# A minibinder for a Pseudomonadaceae solute-binding protein

The site on this target poses a problem of mixed chemistry. An acidic loop, several basic side chains and a scatter of aromatic and aliphatic groups all lie within reach of one small binder, which has to negotiate both signs of charge as well as nonpolar surface. The target is a solute-binding protein family 3/N-terminal domain-containing protein from Pseudomonadaceae, and the binder is a helical miniprotein of 64 residues. Every structure and binding outcome here is computed, and none is measured.

Target sequence: MTIRLLLPLTISLLLSGLASAAPVQLVTGDDYAPFTDRELPQGGMLTELVQQALLQAGHQPKLSWLPWKRGYQATLRGQFDATFPYLKTAEREADYLFSAPLYEITQRLFSRVDDALEPDKLKQLAGKRICVPLGWQPAPRVSELLAAGKLHVHQPQDLTTCARLIDMGRDDFFIADSLLGERAIHLSGVSRQRFHVSRQAVGSHTLHFLVPRKRADAQQLLDAFDGGLRRLRDSGEYQRILDAHREHALRAE

Starting binder: DAEELAQNMLDVMKKRFKDDKETFPQYKKMKSEFEKFVKEGDEEALEKLLNKMKKIFKKYQSYP

A model of the two together, with the target as the first chain:
């Protein structure tokens, strides 16, 4: 008679506690060294910062790697909890909440030392050829000059190829964050002494961690991330991670 | 030269598309076409393939 009814209920209660500890699902893209690349230590500088900020906030990150547009759209559809890193734009802000800045990029103009160019001297740039890696989005000012026929463009696969083309006289300049530009020259095998880096910045922009607005806990996740990032900054761990990745980026591979 | 550029793009696509079931089959198809056109010495087909690679790359790639 009735001995079968009480054992299954206790197991169900124990499983409820485990479900509340689900990982934070992240997605990012490759080939943005030193910031994000699956082949870099810890997946790159910004990848490590994001993971450590979430760990500081008591979250367990789980990282996936997709093509940039694939990851961006998949996160909007709810496949991932967050994506990174992205510049702030009005279009992106309509879809995503943006963290405090992960990193500030300062873009400079790189040219040959014997044809040194500065971004504030427009006459110097007229008729020149900018090297813009395929898939890169040029700054709005550069896009305007290209549309007006004031610049020519060449779109090789990567920034290292841009450095070689500039040395060969095939292209005149590229615009990049100082760390990306210096790394590209280093990997090109061309002497750094053959290049001029502009004294004037082209611009400064910030890179962010993005949480889709449609996520039910979007603001709570963002606030947790910002709190963790602030703790990394205050403890000196943020700077240690930056310095380690900067040093790695300038070593030969 | 179109062959060197196409090989470089295939190497990048292999890495980026590796874990994506939508784009990895596209990479494999273009890799097969590349190997065929190189073996045949068909430079015109290689240039067309390179342009196709650039379009697919732009479709899925927008750096942050």
């Amino acid at each position: 008679m009735t001995i079968r009814l009480l054992l299954p209920l206790t197991i169900s209660l124990l499983l409820s506690g485990l479900a509340s500890a689900a990982p934070v699902q992240l997605v990012t893209g490759d080939d943005y060294a030193p910031f994000t690349d699956r082949e870099l230590p810890q997946g790159g500088m910004l990848t490590e910062l994001v993971q450590q900020a979430l760990l500081q906030a008591g979250h367990q990150p789980k990282l996936s790697w997709l093509p940039w547009k694939r990851g961006y759209q998949a996160t909007l559809r709810g496949q991932f909890d967050a994506t990174f890193p992205y510049l702030k734009t009005a279009e992106r802000e309509a879809d995503y909440l943006f963290s405090a800045p992960l990193y500030e990029i300062t873009q400079r103009l790189f040219s040959r030392v014997d044809d040194a160019l500065e971004p504030d001297k427009l006459k110097q740039l007229a008729g020149k050829r900018i090297c813009v890696p395929l898939g890169w989005q040029p700054a709005p000012r550069v896009s305007e000059l290209l549309a007006a026929g004031k610049l020519h463009v060449h779109q090789p696969q990567d920034l290292t190829t841009c450095a070689r083309l500039i040395d060969m006289g095939r292209d005149d300049f590229f615009i990049a964050d100082s760390l990306l530009g210096e790394r590209a020259i280093h990997l090109s095998g061309v002497s750094r002494q053959r290049f001029h880096v502009s004294r004037q910045a082209v611009g400064s922009h910030t890179l962010h961690f993005l949480v889709p607005r449609k996520r039910a806990d979007a603001q709570q996740l963002l606030d947790a991330f910002d709190g963790g990032l602030r703790r990394l900054r205050d403890s000196g761990e943020y700077q240690r991670i930056l310095d380690a990745h900067r040093e790695h980026a300038l070593r030969a591979e | 030269d179109a062959e060197e550029l196409a090989q470089n793009m295939l190497d990048v696509m292999k890495k980026r598309f590796k874990d994506d079931k939508e784009t990895f089959p596209q990479y494999k198809k273009m890799k097969s076409e590349f190997e065929k056109f190189v073996k045949e010495g068909d430079e015109e087909a290689l240039e067309k393939l390179l342009n196709k690679m650039k379009k697919i790359f732009k479709k899925y790639q927008s750096y942050p």

In the starting model, the binder's first helix and the loop after it face target D30, D31 and D37 to E39, along with the stretch from L66 to R70. Its third helix meets target L134, and its C-terminal tail lies among target Y32, W68, Y86 and W136. Substitutions always refer to the binder. Each mutant is made from, and compared with, the best design so far, called the incumbent.

## 1. K15H

K15H is predicted to weaken binding severely. In the starting design, binder K15 in helix 1 forms salt bridges with target D31, D37 and E39, rests against D30, and hydrogen-bonds to R38 through backbone. The histidine mutant cannot be placed on the target with confidence. Histidine is shorter than lysine and mostly neutral, so it probably offers this acidic cluster neither enough reach nor enough charge. The starting design remains the incumbent.

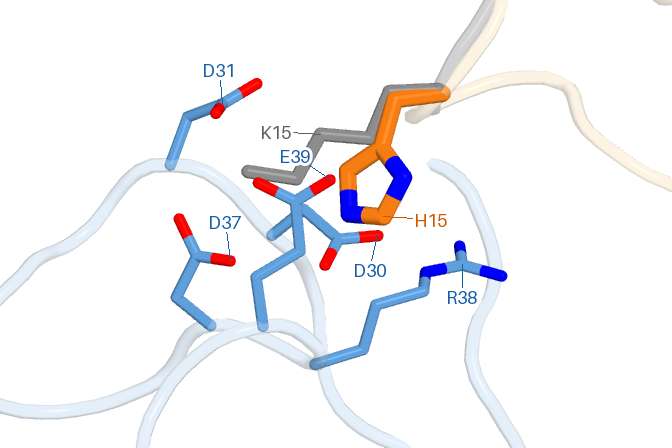
K15H laid onto the earlier design's pose, with the old side chain in gray, the new one in orange, and target D30, D31, D37, R38 and E39 in blue. Dashes in these pictures mark polar contacts in a single prediction; only those that persist from model to model count as bonds in the text.

## 2. K15E and S62H

For the K15E/S62H mutant, the computed result is a large loss of binding relative to the incumbent. No dependable pose emerges. Glutamate at 15 would bring negative charge to the target's acidic loop, while histidine at 62 puts a ring where a small serine in the tail sits against target K69. Charge repulsion is a plausible cause, but the pair does not separate the effects, and neither substitution is kept.

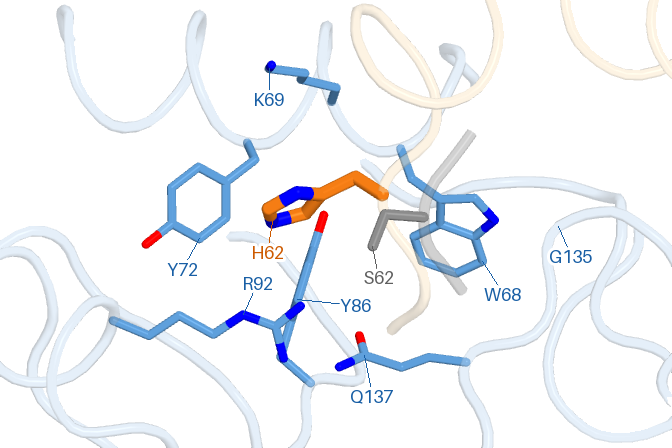
S62H, with target residues including W68, K69, R92 and Q137.

## 3. F57Y and Q61N

The F57Y/Q61N mutant should bind the target more avidly than the incumbent. Binder position 57, in helix 3, lies against target L134 as either phenylalanine or tyrosine. In the tail, Q61 leans on target W68, whereas the shorter N61 touches P67 and hydrogen-bonds to the W68 backbone. Elsewhere, binder K15 stops packing against target E39.

The new hydrogen bond may help fix the tail in place, although the gain cannot be assigned to either substitution alone. Both are carried forward in the new incumbent.

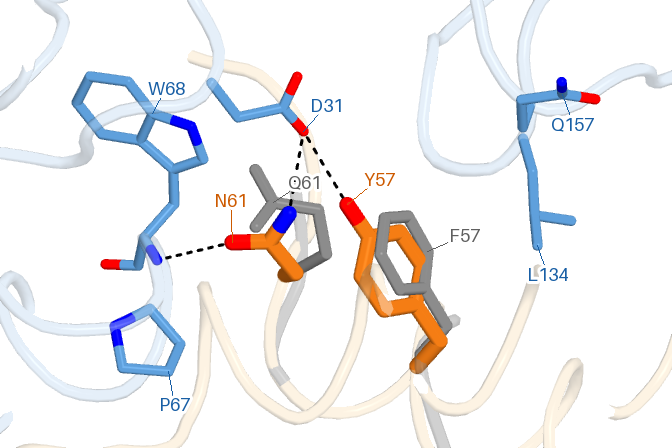
Q61N and F57Y, with target residues including P67, W68 and L134.

## 4. M9T and D20I

M9T with D20I sharply weakens predicted binding. In the incumbent, binder M9 in helix 1 reaches target L134. Binder D20, in the following loop, lies against target L66, P67 and R70 and forms a salt bridge with the arginine. The mutant has no reliable bound arrangement. Threonine shortens a nonpolar side chain and isoleucine removes a charge, and either could be responsible. Both are dropped.

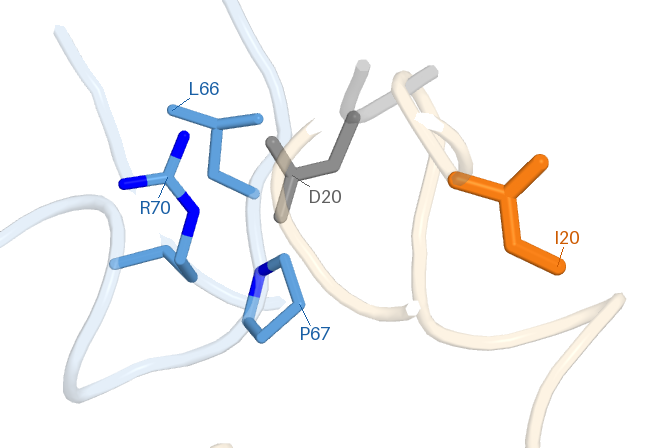
D20I laid onto the earlier design's pose, with target L66, P67 and R70.

## 5. Y63S

Binding is modelled next for Y63S, and it falls far below that of the incumbent. Binder Y63, the penultimate residue, packs against target W136 and makes a backbone-to-backbone hydrogen bond with G135. Serine keeps neither, showing instead a backbone hydrogen bond with target R92, while binder N8 comes against target Q157.

The loss of a main-chain bond after a side-chain change suggests that the tyrosine ring helps seat the tail. Y63 stays.

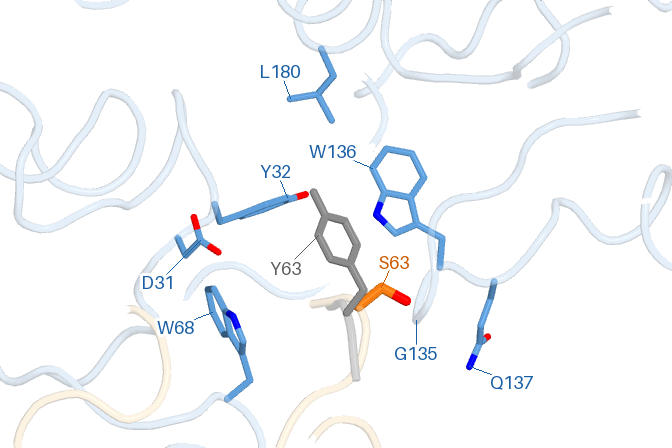
Y63S, with target residues including Y32, W68, G135 and W136.

## 6. Y63D

The Y63D mutant is expected to bind less avidly than the incumbent. Like serine, aspartate trades the contacts with target G135 and W136 for a backbone hydrogen bond with R92, and binder N8 again meets target Q157. Helix 1 also adjusts: binder K15 and R16 gain contacts with target D31, while R16 stops packing on D30 and K18 on R38.

The loss is plain but smaller than with serine, for reasons the contacts do not settle. Both results suggest that a small polar residue is a poor stand-in for the ring, and the incumbent is unchanged.

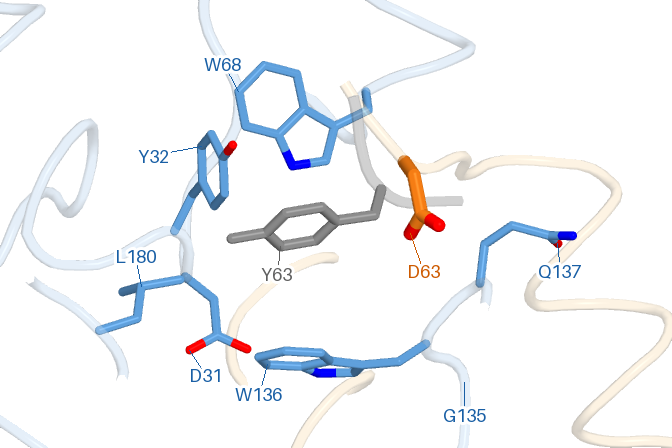
Y63D, with target residues including D31, Y32, G135 and W136.

## 7. S32K

S32K has essentially no predicted effect on binding. Binder position 32 is in helix 2 and makes no consistent contact with the target as serine or lysine. Binder Y63 picks up packing and a backbone hydrogen bond with target D31, without changing the outcome. The added charge is probably too far from the interface to matter, and it is not adopted.

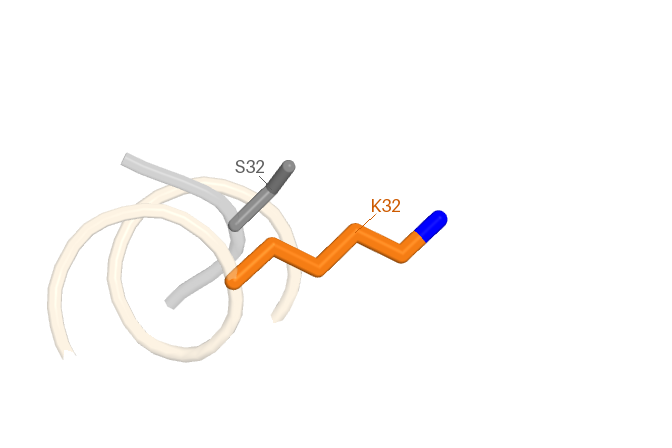
S32K, with no target residue near enough to be drawn.

## 8. K15H and N61Y

With K15H and N61Y together, the calculation gives a large loss of binding against the incumbent. Binder K15 has salt bridges with target D37 and E39, whereas H15 only grazes D30 and E39, and neighboring R16 loses its packing on D30. Y61 is well engaged: it lies against target P67 and W68 and hydrogen-bonds to W68 and the backbone of D30.

K15H is very damaging by itself in mutant 1, so it could account for this result. The tyrosine does not rescue it, and its own value remains unknown. Neither is retained.

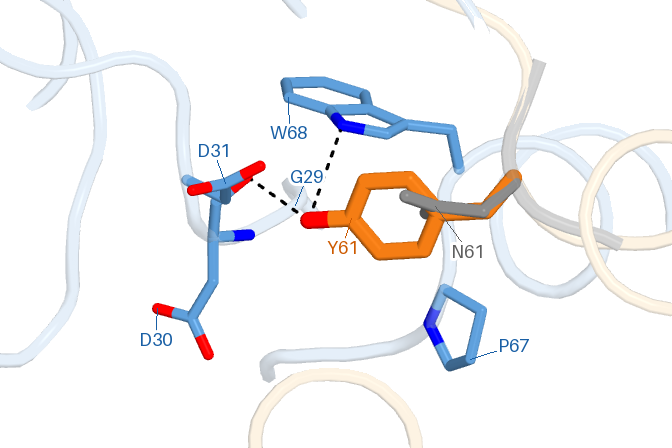
N61Y, with target residues including D30, P67 and W68.

## 9. K18L and D20Q

The K18L/D20Q mutant should bind far less avidly than the incumbent. Binder K18, at the end of helix 1, touches target R38, placing like charges close together. Leucine would remove that repulsion, while glutamine at 20 would give up the salt bridge with target R70. The mutant yields no trustworthy pose, so any benefit of the leucine is hidden and the blame cannot be divided. The incumbent stands.

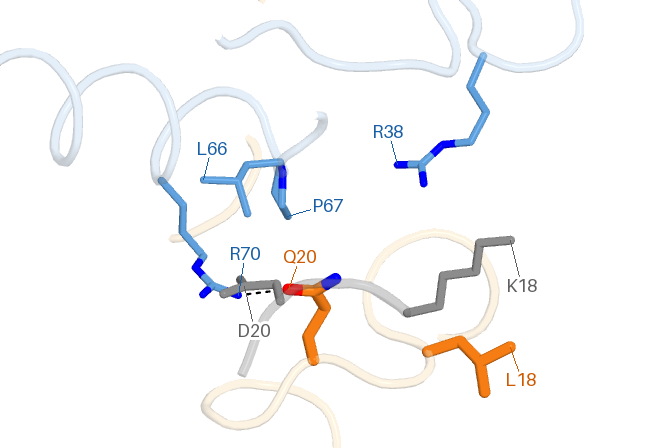
D20Q and K18L, with target R38, L66, P67 and R70.

## 10. D20N

D20N greatly weakens binding in the prediction. The incumbent's D20 nestles against target L66 and P67 and pairs with R70, but the asparagine mutant finds no convincing placement. Asparagine has nearly the size and shape of aspartate, so the missing negative charge is the likeliest explanation. That also fits mutants 4 and 9, which neutralize this position alongside another change. D20 is kept.

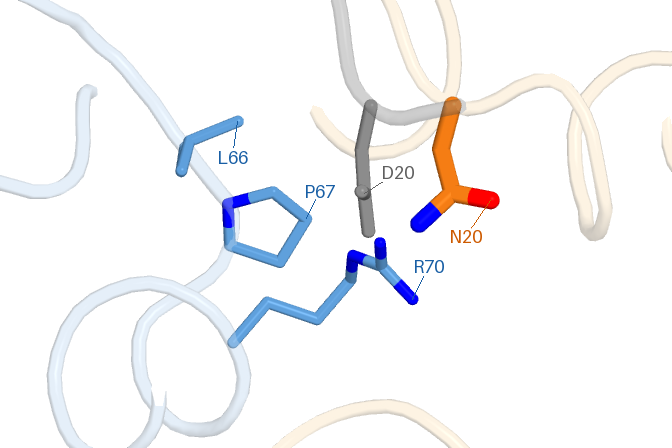
D20N, with target L66, P67 and R70.

## 11. R16Q

The computed binding of R16Q is on a par with the incumbent's. Binder R16, in helix 1, lies against target D30 and D31 and forms a salt bridge with D30. Glutamine replaces these with a hydrogen bond to D31. Next door, binder K15 gains a salt bridge with D31, packing on E39 and a backbone hydrogen bond with R38.

Positive charge thus appears dispensable at 16, perhaps because K15 can serve the acidic loop. With no gain, the substitution is not carried forward.

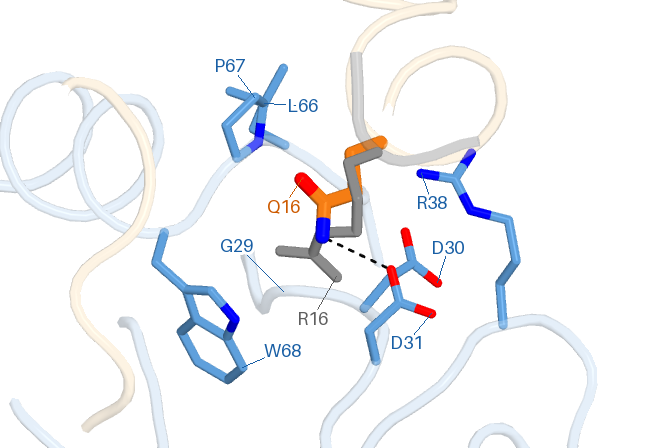
R16Q, with target residues including D30, D31, R38 and P67.

## 12. F17L

The F17L mutant is predicted to bind less avidly than the incumbent. Both side chains at this helix 1 position touch target P67, but the surroundings differ. With leucine, binder K15 loses its salt bridges to target D37 and E39, R16 no longer packs on D30, and binder E22 gains a salt bridge with target R77.

Aromatic rings stack well on proline, and the phenylalanine may also hold helix 1 where K15 can reach its partners. F17 remains.

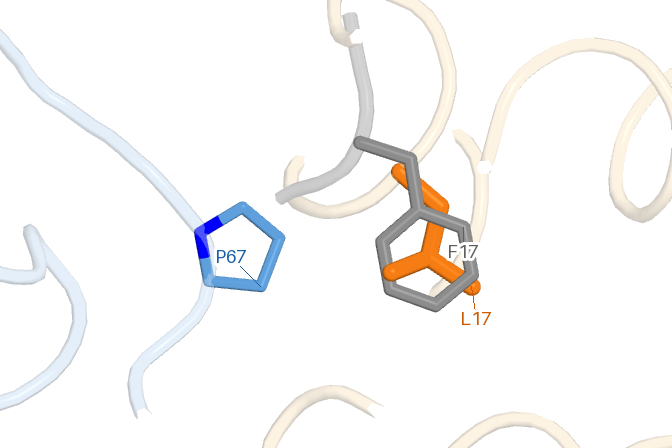
F17L, with target P67.

## 13. R16V

R16V improves predicted binding. The arginine's contacts with target D30 and D31 give way to valine packing against target P67, which binder F17 also touches. Binder K15 regains its packing on target E39, and binder K18 no longer presses against the like-charged R38.

Since glutamine only matches arginine, removing the charge does not seem sufficient. The gain more likely comes from a compact nonpolar group fitting against the proline. This mutant becomes the incumbent.

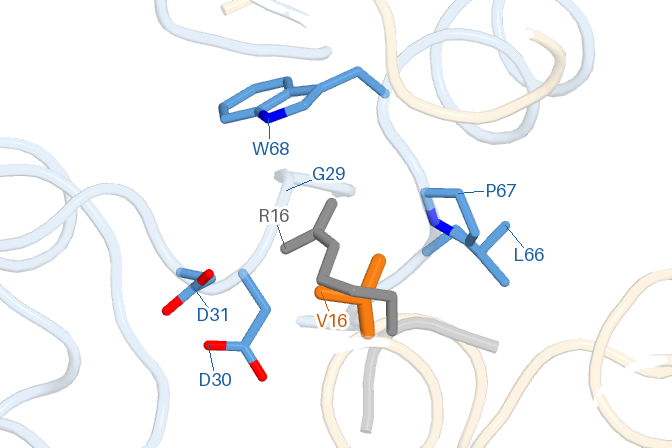
R16V, with target residues including D30, D31, L66 and P67.

## 14. V16G

When V16G is modelled, the result is a steep loss of binding relative to the incumbent. Valine sits against target P67, and glycine scarcely reaches it. Binder E22 gains a salt bridge with target R70, and the tail shifts, with binder Y63 exchanging target W68 for W136 and P64 meeting target Y32.

These additions do not compensate. Glycine removes the nonpolar contact and may also loosen helix 1, which would explain why it fares so badly where arginine and glutamine are tolerated. V16 stays.

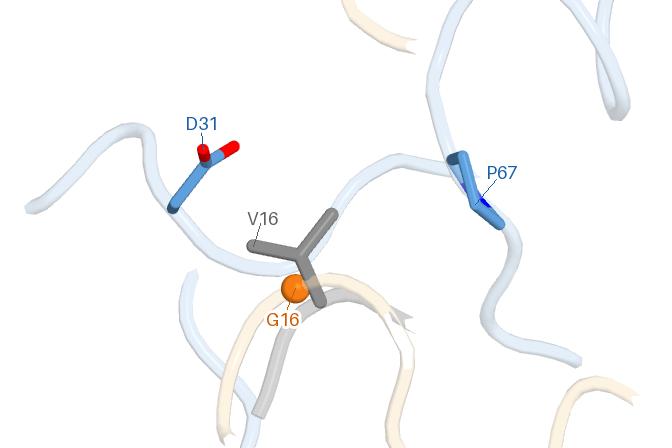
V16G, with target D31 and P67.

## 15. K58L

The K58L mutant is expected to bind more avidly than the incumbent. Binder K58, in helix 3, already touches target L134. Leucine keeps that contact and adds a backbone hydrogen bond with target K69. Binder S62 also settles against K69, Y63 hydrogen-bonds to the backbone of target D31, and K15 packs on D31.

Leucine is probably a better partner for L134 than a flexible, charged lysine, and it may steady the end of the helix that leads into the tail. K58L is carried forward.

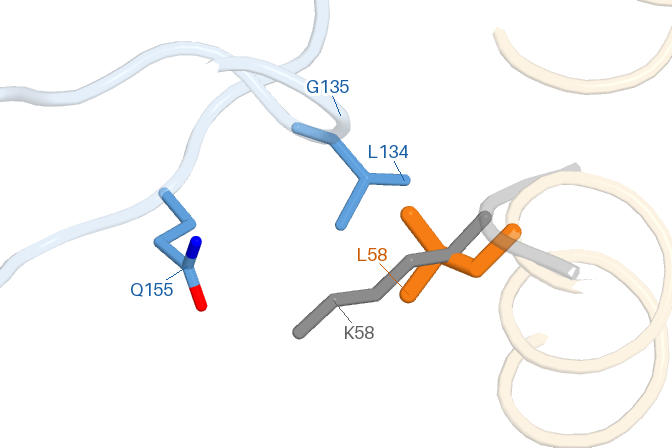
K58L, with target L134, G135 and Q155.

## The resulting design

The best design overall is mutant 15, which carries R16V, F57Y, K58L and Q61N. It is predicted to bind far better than the starting design, and its interface is modelled with confidence.

Final binder: DAEELAQNMLDVMKKVFKDDKETFPQYKKMKSEFEKFVKEGDEEALEKLLNKMKKIYLKYNSYP

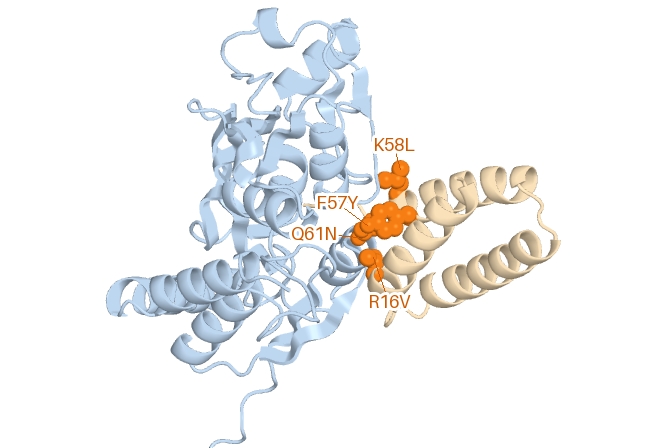
The whole final complex, with the target in pale blue, the binder in pale orange, and the side chains that differ from the start as orange spheres.

## What this target wants from a binder

The predictions favor well-placed charges at binder positions 15 and 20. Position 15 calls for a long, positive side chain, with lysine pairing with target D30, D37 and E39 in the final model. Position 20 calls for a negative one, with aspartate facing target R70. Between them, a compact nonpolar valine at 16 and an aromatic phenylalanine at 17 cover target P67.

Target L134 is met by binder M9, K54, Y57 and L58, and leucine is favored over lysine at 58. Y57 and N61, which hydrogen-bonds to the backbone of target W68, are supported only as a pair. In the tail, the predictions favor a large aromatic residue at 63, where tyrosine lies among target Y32, W68, G135 and W136. Binder P64 packs against target Y32, W68, P85 and Y86, though it is never varied.

The changes to avoid, by these predictions, are histidine at 15, loss of the charge at 20, glycine at 16, leucine at 17 and small polar residues at 63. Lysine at binder position 32, away from the interface, offers nothing, and a mutant that gains contacts in one place can still fare worse if it disturbs these anchors.